Reading an antibody interface with a deazaflavin-dependent oxidoreductase

The starting design is an antibody Fv set against a deazaflavin-dependent oxidoreductase of the nitroreductase family, from the Terrabacteria group. All structures and outcomes here are computed predictions, and none comes from an experiment.

Target sequence: MPVIELTTIGRKSGQERAVLLTSPLQEGDTLVVVASRGGDDHHPAWYLNLVQNPQVGVVLKGQPKQQMTARVATSAERERMWPTVTATYKGYAGYQSKTDREIPLVLLEPIS

Starting design: VH: EVQLVESGGGLVKPGGSLRLSCAASGFTFSSSDMHWVRQAPGKGLEWVSSISKAGAITYYADSVKGRFTISRDNSGNSLFLQMNSLRVEDTAVYYCARTVVTESDGRTRRYIDNWGQGTLVTVSS VL: QSVLTQTPSASGTPGQRVTISCSGSRSLIGGPRVYWFQQFPGAAPQLLIYRGDERPSGVPARFSGSKSDTSASLAISGLRSEDEAHYYCAAGEGLGKVLVFGGGTKVTVL

The two are predicted to dock like this:
Amino acid sequence: MPVIELTTIGRKSGQERAVLLTSPLQEGDTLVVVASRGGDDHHPAWYLNLVQNPQVGVVLKGQPKQQMTARVATSAERERMWPTVTATYKGYAGYQSKTDREIPLVLLEPIS
Amino acid sequence: EVQLVESGGGLVKPGGSLRLSCAASGFTFSSSDMHWVRQAPGKGLEWVSSISKAGAITYYADSVKGRFTISRDNSGNSLFLQMNSLRVEDTAVYYCARTVVTESDGRTRRYIDNWGQGTLVTVSS
Amino acid sequence: QSVLTQTPSASGTPGQRVTISCSGSRSLIGGPRVYWFQQFPGAAPQLLIYRGDERPSGVPARFSGSKSDTSASLAISGLRSEDEAHYYCAAGEGLGKVLVFGGGTKVTVL
Repeated sequence: MPVIELTTIGRKSGQERAVLLTSPLQEGDTLVVVASRGGDDHHPAWYLNLVQNPQVGVVLKGQPKQQMTARVATSAERERMWPTVTATYKGYAGYQSKTDREIPLVLLEPIS
Repeated sequence: EVQLVESGGGLVKPGGSLRLSCAASGFTFSSSDMHWVRQAPGKGLEWVSSISKAGAITYYADSVKGRFTISRDNSGNSLFLQMNSLRVEDTAVYYCARTVVTESDGRTRRYIDNWGQGTLVTVSS
Repeated sequence: QSVLTQTPSASGTPGQRVTISCSGSRSLIGGPRVYWFQQFPGAAPQLLIYRGDERPSGVPARFSGSKSDTSASLAISGLRSEDEAHYYCAAGEGLGKVLVFGGGTKVTVL
């Protein structure tokens, strides 16, 4: 499961904010990340930031920072991907059980 | 106003089949998970089946697995329950119900609200 | 084997406080999807409490809920004759897509 450094633009400050995330699922060059915040009822700040500004920076181990476009998975995409995400890392099912917030999946797509 | 109207109930012999429908109006049907809940005469509520809002994921009580199939038509605002291999213990009023999702100040709540009036299924030999 | 166990009956006189209990596993009751429904004879159930302790708009404040990790309670203060009904606890797993109901409690007003 790759670890990435995701850089978003702070929705209030306008400044870059970085966070380390794991990607439990990849589809081609697209990285899927989970806005779980440990099952908290509130979305993580990085999720709120990328909803406002979908242009994000991504660092994979051994690679330079690249720009990607973030997109929230549609309902149909989430329903399709969630079983694989939770089969890979059961902790995500535990986080989902703690909250009524449907924990979003975010697709980090290459800029073509 | 939100309305859920069940239909398709009736009298059927053991081993028979029925198809229940639930017509939805007054809300965005495709945004709600939907449920079938039944109540045998003089008995409590029993969850039967649920379907996700996009229709991709279905859930069944152990007592109906392999015999009942839940489905939905989001363009037609309809929920269905195909009931095969019916047994006397399936005799009940069948309700459809929805999950309401509300969001306020970054906080989500989920609750089961708006139930239909129910449709009676009688399985009798 | 998901089970919610309710007290089967409760009674009181007008003005009294009646408490109904519901027990279940931590995976059912310990999460946010804990509900109480009121059902009058011949009618569909109606939501009284969600999240274990929250009231929807229009539900009188004399109905209150509380819960621990394995137990939920519904209290009816200032009992009225119109409160005579069946009361069901319920819990939801997996964003409430799998529901479990308790056996119900008949509340009688004497």

Binder residues are marked HC (heavy chain) or LC (light chain), and unmarked residues belong to the target. Numbering runs sequentially along each chain and follows no antibody scheme.

CDR-H2 sits on a target helix, where HC Ser52, Ala54, Ala56 and Ile57 gather around Glu79, while HC Lys53 forms a salt bridge with Glu102. In CDR-H3, HC Thr108 and Arg110 lie against the loop carrying Asp100. LC Pro32, Arg33 and Leu95 cover the stretch from Gln96 to Glu102, and LC Arg51 pairs with Asp41 and Asp100. Each variant is made from, and compared with, the best design so far, called the parent.

What does HC T108W do in CDR-H3?

Result: The variant ranks better and becomes the parent. Threonine rests against Asp100 and Arg101, and tryptophan covers the same residues, while HC Arg110 gains a salt bridge with Glu102. A broad indole ring offers more surface to the loop, but the contacts do not establish that this causes the gain.

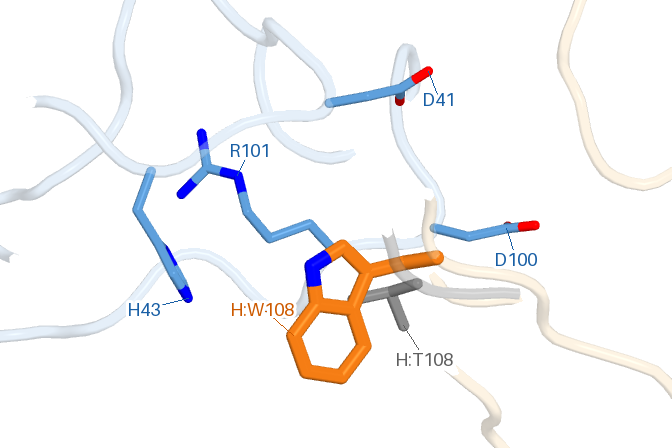
HC T108W beside Asp41, His43, Asp100 and Arg101, with the old side chain in gray, the new one in orange and target residues in blue. In every panel, a dashed line is a polar contact in that particular model; the text counts only contacts that most of the models share.

How does LC R33K, in CDR-L1, compare with the parent?

Result: Predicted affinity is about the same, so the parent stays. Arginine hydrogen bonds to the backbone of Ser97 and Thr99 and forms a salt bridge with Asp100. Lysine keeps only the Thr99 bond, and elsewhere the HC Ala54 contact with Ser75 and the HC Arg110 bridge to Glu102 disappear. A long, positive hydrogen bond donor seems sufficient here.

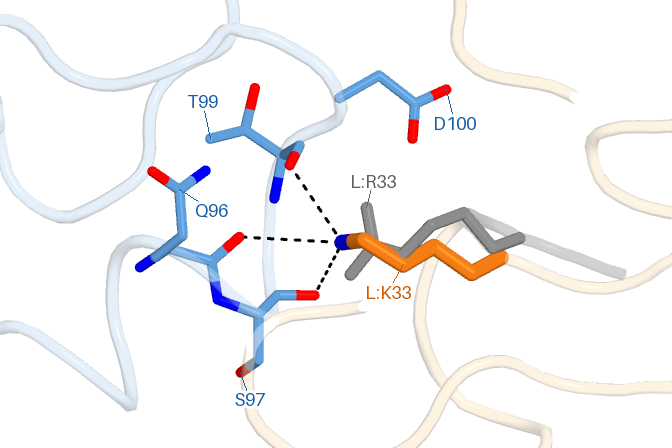
LC R33K with Gln96, Ser97, Thr99 and Asp100.

What happens with HC G55S/LC R33K, which changes CDR-H2 and CDR-L1 together?

Result: The modelled interaction gets weaker, and the pair is dropped. HC Gly55 makes a backbone hydrogen bond to Glu79, whereas serine only grazes that residue. The other contact changes repeat those of LC R33K alone. Since that mutation is neutral by itself, the serine is the likely cause, perhaps because the loop needs glycine's freedom to turn its backbone toward the carboxylate.

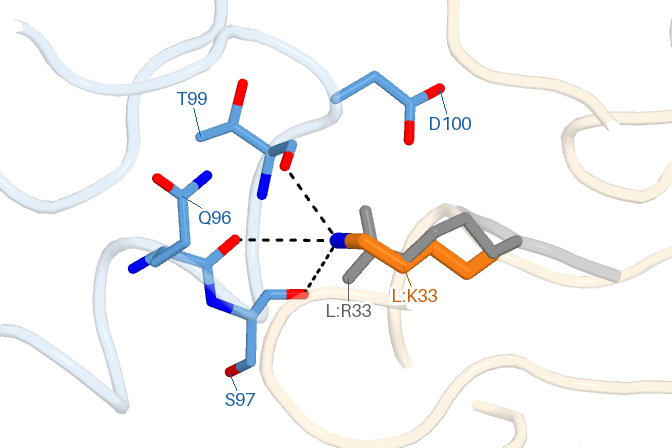
The LC R33K mutation of this pair, with Gln96, Ser97, Thr99 and Asp100.

What is the effect of HC R110Y in CDR-H3?

Result: This variant ranks far worse and is set aside. In the parent, arginine lies against Asp100, hydrogen bonds with it through backbone atoms and bridges to Glu102. With tyrosine, the complex has no reliably predicted arrangement, so there are no new contacts to read. One possibility is that a rigid ring cannot fit where the flexible chain does.

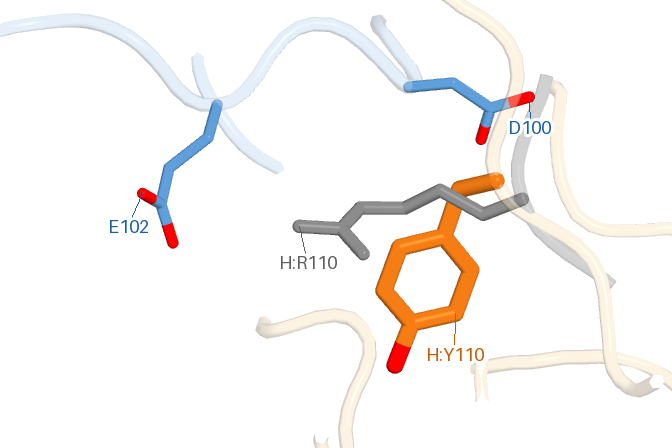
HC R110Y with Asp100 and Glu102.

How does HC K53R fare in CDR-H2?

Result: The ranking is essentially unchanged, and lysine stays. Lysine touches Ser75, bonds to Glu79 through its backbone and pairs with Glu102. Arginine keeps the salt bridge and hydrogen bonds to Ser75, but the Glu79 bond goes, as does the packing of HC Ala54 on Ala76 and Glu79. Either positive side chain appears to suit this acidic neighborhood.

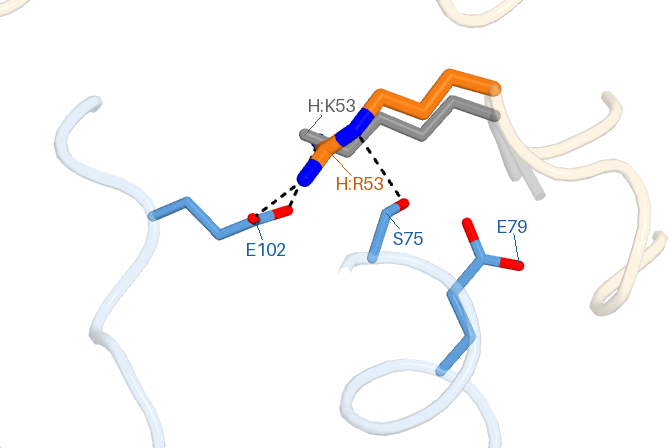
HC K53R with Ser75, Glu79 and Glu102.

What follows from HC R109Y in CDR-H3?

Result: The modelled interaction is about as strong as before, and the mutation is not kept. Arginine and tyrosine both make only glancing contact with Asp100, which suggests that this side chain contributes little to the interface.

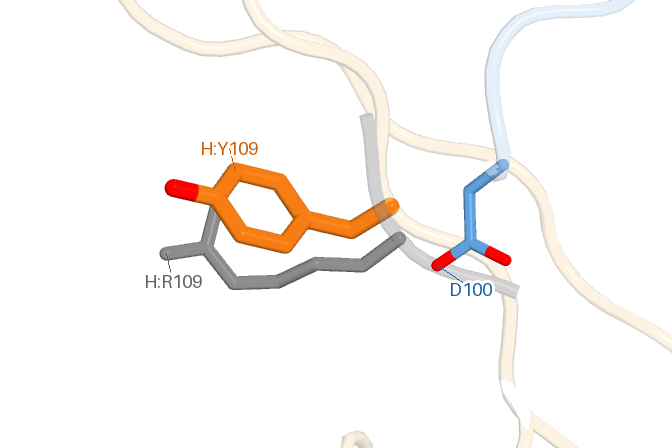
HC R109Y with Asp100.

Where does HC W108G leave the design?

Result: It ranks about level with the parent, which keeps its tryptophan. The ring's packing on Asp100 and Arg101 gives way to faint contact with those residues and Asp41. The contacts do not explain why this costs so little, and it cautions against crediting the earlier gain to ring packing alone.

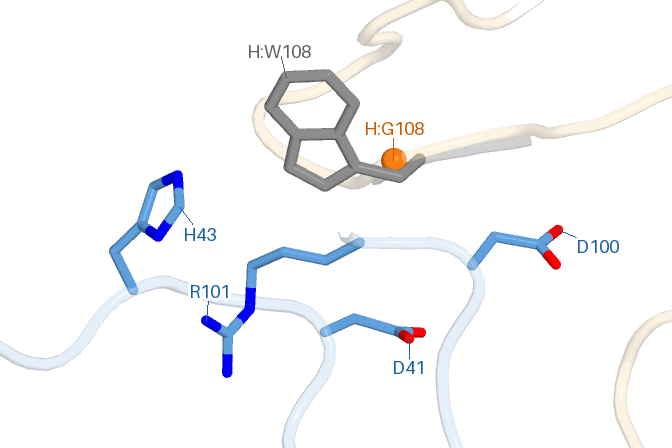
HC W108G with Asp41, His43, Asp100 and Arg101.

What does HC R110S do to the complex?

Result: Predicted affinity hardly moves, and arginine is retained. Serine still lies against Asp100 and bonds to it through its own backbone. It gives up the bond to the Asp100 backbone and the Glu102 salt bridge, and HC Ala54 leaves Ser75. The charge therefore looks dispensable, so tyrosine's problem is more probably its shape.

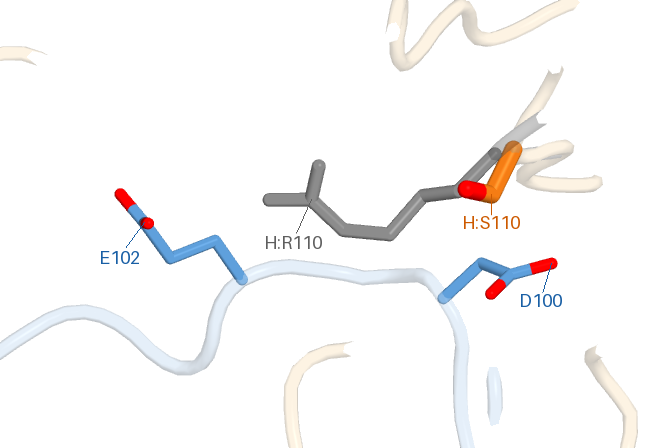
HC R110S with Asp100 and Glu102.

How does LC G94T, in CDR-L3, affect the ranking?

Result: There is no clear change, and the parent stands. Glycine just brushes Gln96 and Ser97, and threonine makes no consistent contact with the target. This position seems to lie at the rim of the interface, with little to lose.

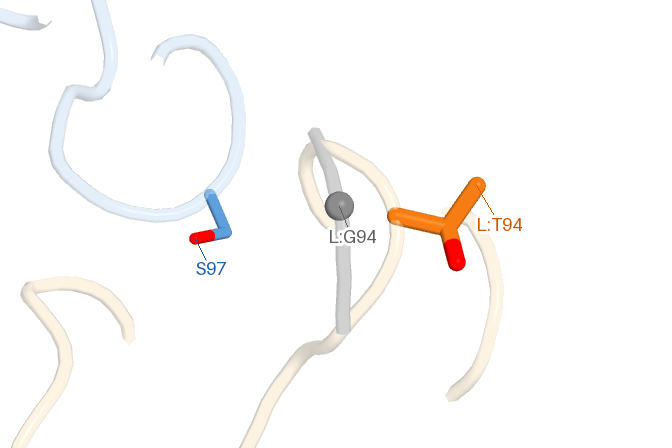
LC G94T with Ser97.

What comes of HC K53D/G106S, in CDR-H2 and CDR-H3?

Result: The pair is predicted to destabilize the complex and is discarded. Aspartate loses lysine's contacts with Ser75, Glu79 and Glu102 and places a negative charge near Glu79. Packing also goes between HC Ser52 and Glu79, and between HC Ala54 and both Ser75 and Ala76. At HC position 106, glycine and serine alike only skim Asp41 and His42. Charge repulsion is a plausible cause, although this variant does not separate the mutations.

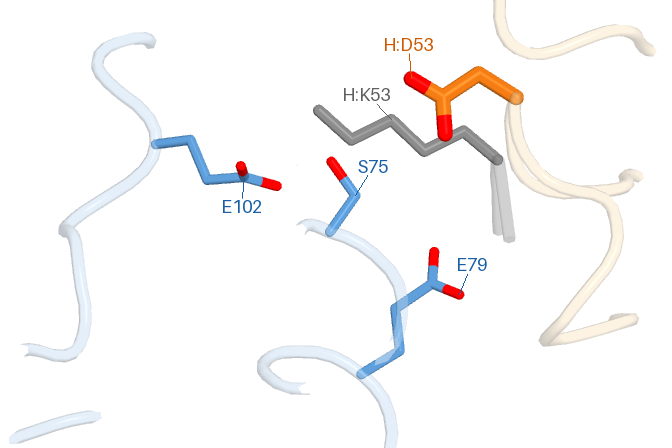
The HC K53D mutation of this pair, with Ser75, Glu79 and Glu102.

How does the design respond to HC R109F?

Result: The variant ranks about the same and is not carried forward. Phenylalanine, like arginine, scarcely reaches Asp100, and LC Pro32 loses its packing on that residue. Together with the tyrosine variant, this suggests that neither charge nor an aromatic ring matters much here.

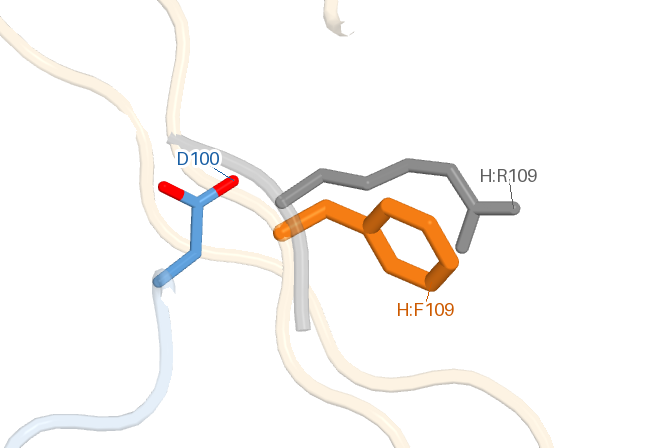
HC R109F with Asp100.

What is the outcome of LC L95F in CDR-L3?

Result: Predicted affinity is higher, and this variant becomes the parent. Leucine contacts Gln96 and Glu102, while phenylalanine also reaches Asp100 and Arg101. HC Arg110 loses its bond to the Asp100 backbone and its bridge to Glu102. The larger, flat side chain probably fits more fully against the loop, whose charged residues also offer nonpolar carbon atoms to pack on.

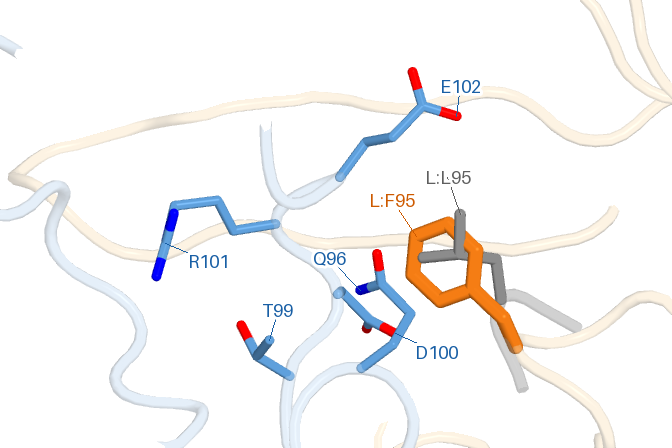
LC L95F with Gln96, Thr99, Asp100, Arg101 and Glu102.

What does HC S52G/A56F do in CDR-H2?

Result: It ranks worse, so the parent is unchanged. Serine packs and hydrogen bonds with Glu79, which glycine hardly touches. Phenylalanine keeps alanine's packing and backbone bond with Glu79 and adds contact with Ala76. HC Ile57 gains a backbone bond to Glu79, but HC Ala54 leaves Ser75 and the negative HC Asp33 comes close to Glu79. Lost packing, repulsion or the ring's bulk could each contribute, and neither mutation is tested alone.

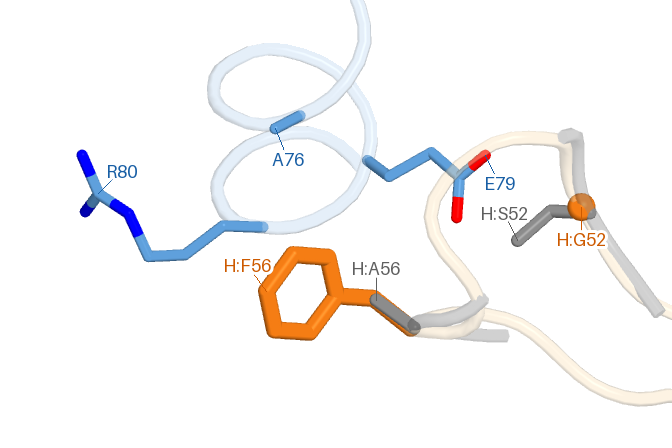
HC S52G/A56F with Ala76, Glu79 and Arg80.

How does LC R33L perform?

Result: Predicted affinity is lower, and arginine stays. Leucine can neither hydrogen bond to Ser97 and Thr99 nor pair with Asp100, which it only brushes. HC Arg110 also loses its backbone bond to Asp100. Given that lysine is tolerated in an earlier parent, this position appears to need a positive charge, a hydrogen bond donor or both.

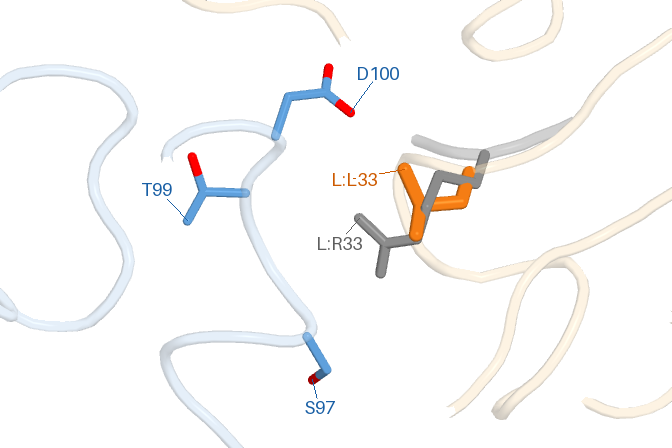
LC R33L with Ser97, Thr99 and Asp100.

What happens with HC S52L/A56L?

Result: The modelled interaction gets stronger, and both mutations pass into the parent. HC Leu52 gives up serine's hydrogen bond but still packs on Glu79. HC Leu56 keeps alanine's contacts and reaches Ala76, and HC Ile57 gains a backbone bond to Glu79. The leucines may enclose the glutamate more snugly while backbone groups satisfy its carboxylate. Neither can be credited alone, and the Ala76 and HC Ile57 gains cannot be the whole explanation, since HC S52G/A56F shows them too.

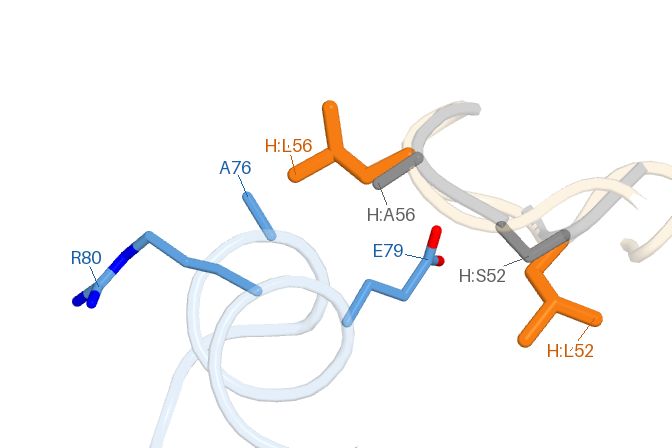
HC S52L/A56L with Ala76, Glu79 and Arg80.

What is the effect of HC K53E?

Result: The variant ranks far worse and is dropped. Glutamate packs and hydrogen bonds with Ser75, but loses the backbone bond to Glu79 and faces Glu102 with a like charge where lysine makes a salt bridge. HC Trp108 loses a bond to the Asp41 backbone, and new bridges from HC Arg107 and LC Arg51 to Asp41 do not compensate. This single mutation supports the inference that a negative charge here is repelled.

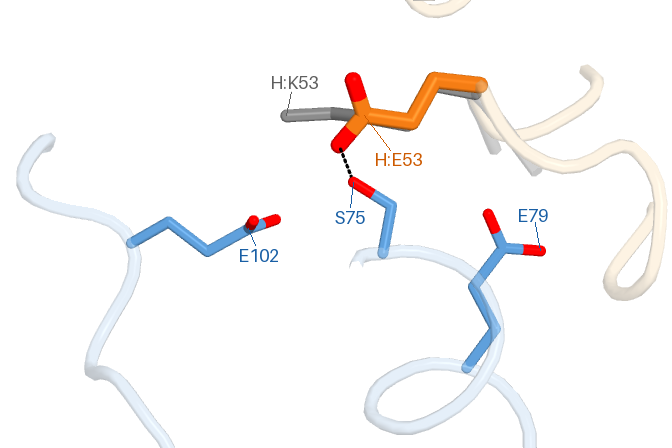
HC K53E with Ser75, Glu79 and Glu102.

The best design overall carries HC S52L/A56L/T108W and LC L95F. It ranks far better than the start, and its interface is predicted with confidence.

Final design: VH: EVQLVESGGGLVKPGGSLRLSCAASGFTFSSSDMHWVRQAPGKGLEWVSSILKAGLITYYADSVKGRFTISRDNSGNSLFLQMNSLRVEDTAVYYCARTVVTESDGRWRRYIDNWGQGTLVTVSS VL: QSVLTQTPSASGTPGQRVTISCSGSRSLIGGPRVYWFQQFPGAAPQLLIYRGDERPSGVPARFSGSKSDTSASLAISGLRSEDEAHYYCAAGEGFGKVLVFGGGTKVTVL

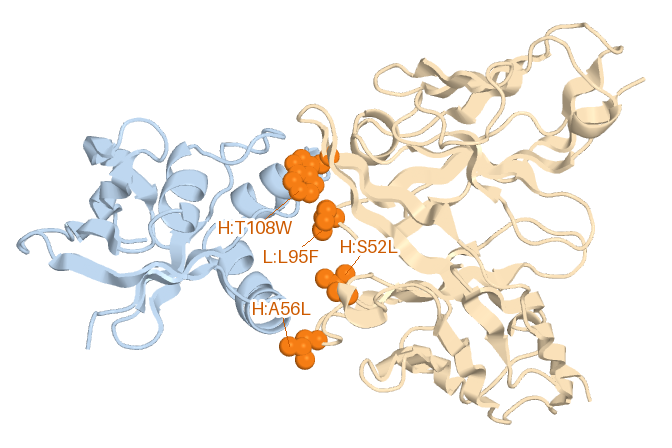
The whole final complex, with the target in pale blue, the binder in pale orange and side chains that differ from the start as orange spheres.

On this target, the predictions favor a binder that holds both the helix at Glu79 and the loop from Thr99 to Glu102. CDR-H2 surrounds Glu79 with backbone hydrogen bonds from HC positions 53 to 57, and does best with glycine at 55 and leucines together at 52 and 56. HC position 53 wants lysine or arginine facing Glu102, and LC position 33 wants either of them near Thr99 and Asp100, an aspartate that LC Arg51 also engages. Phenylalanine is favored over leucine at LC position 95. Tryptophan is favored over threonine at HC position 108, though glycine does about as well. HC position 110 holds Asp100 with either arginine or serine, while HC position 109 and LC position 94 tolerate the changes tried.

The predictions argue against an acidic residue at HC position 53, leucine at LC position 33, tyrosine at HC position 110, the HC S52G/A56F combination and, probably, serine at HC position 55.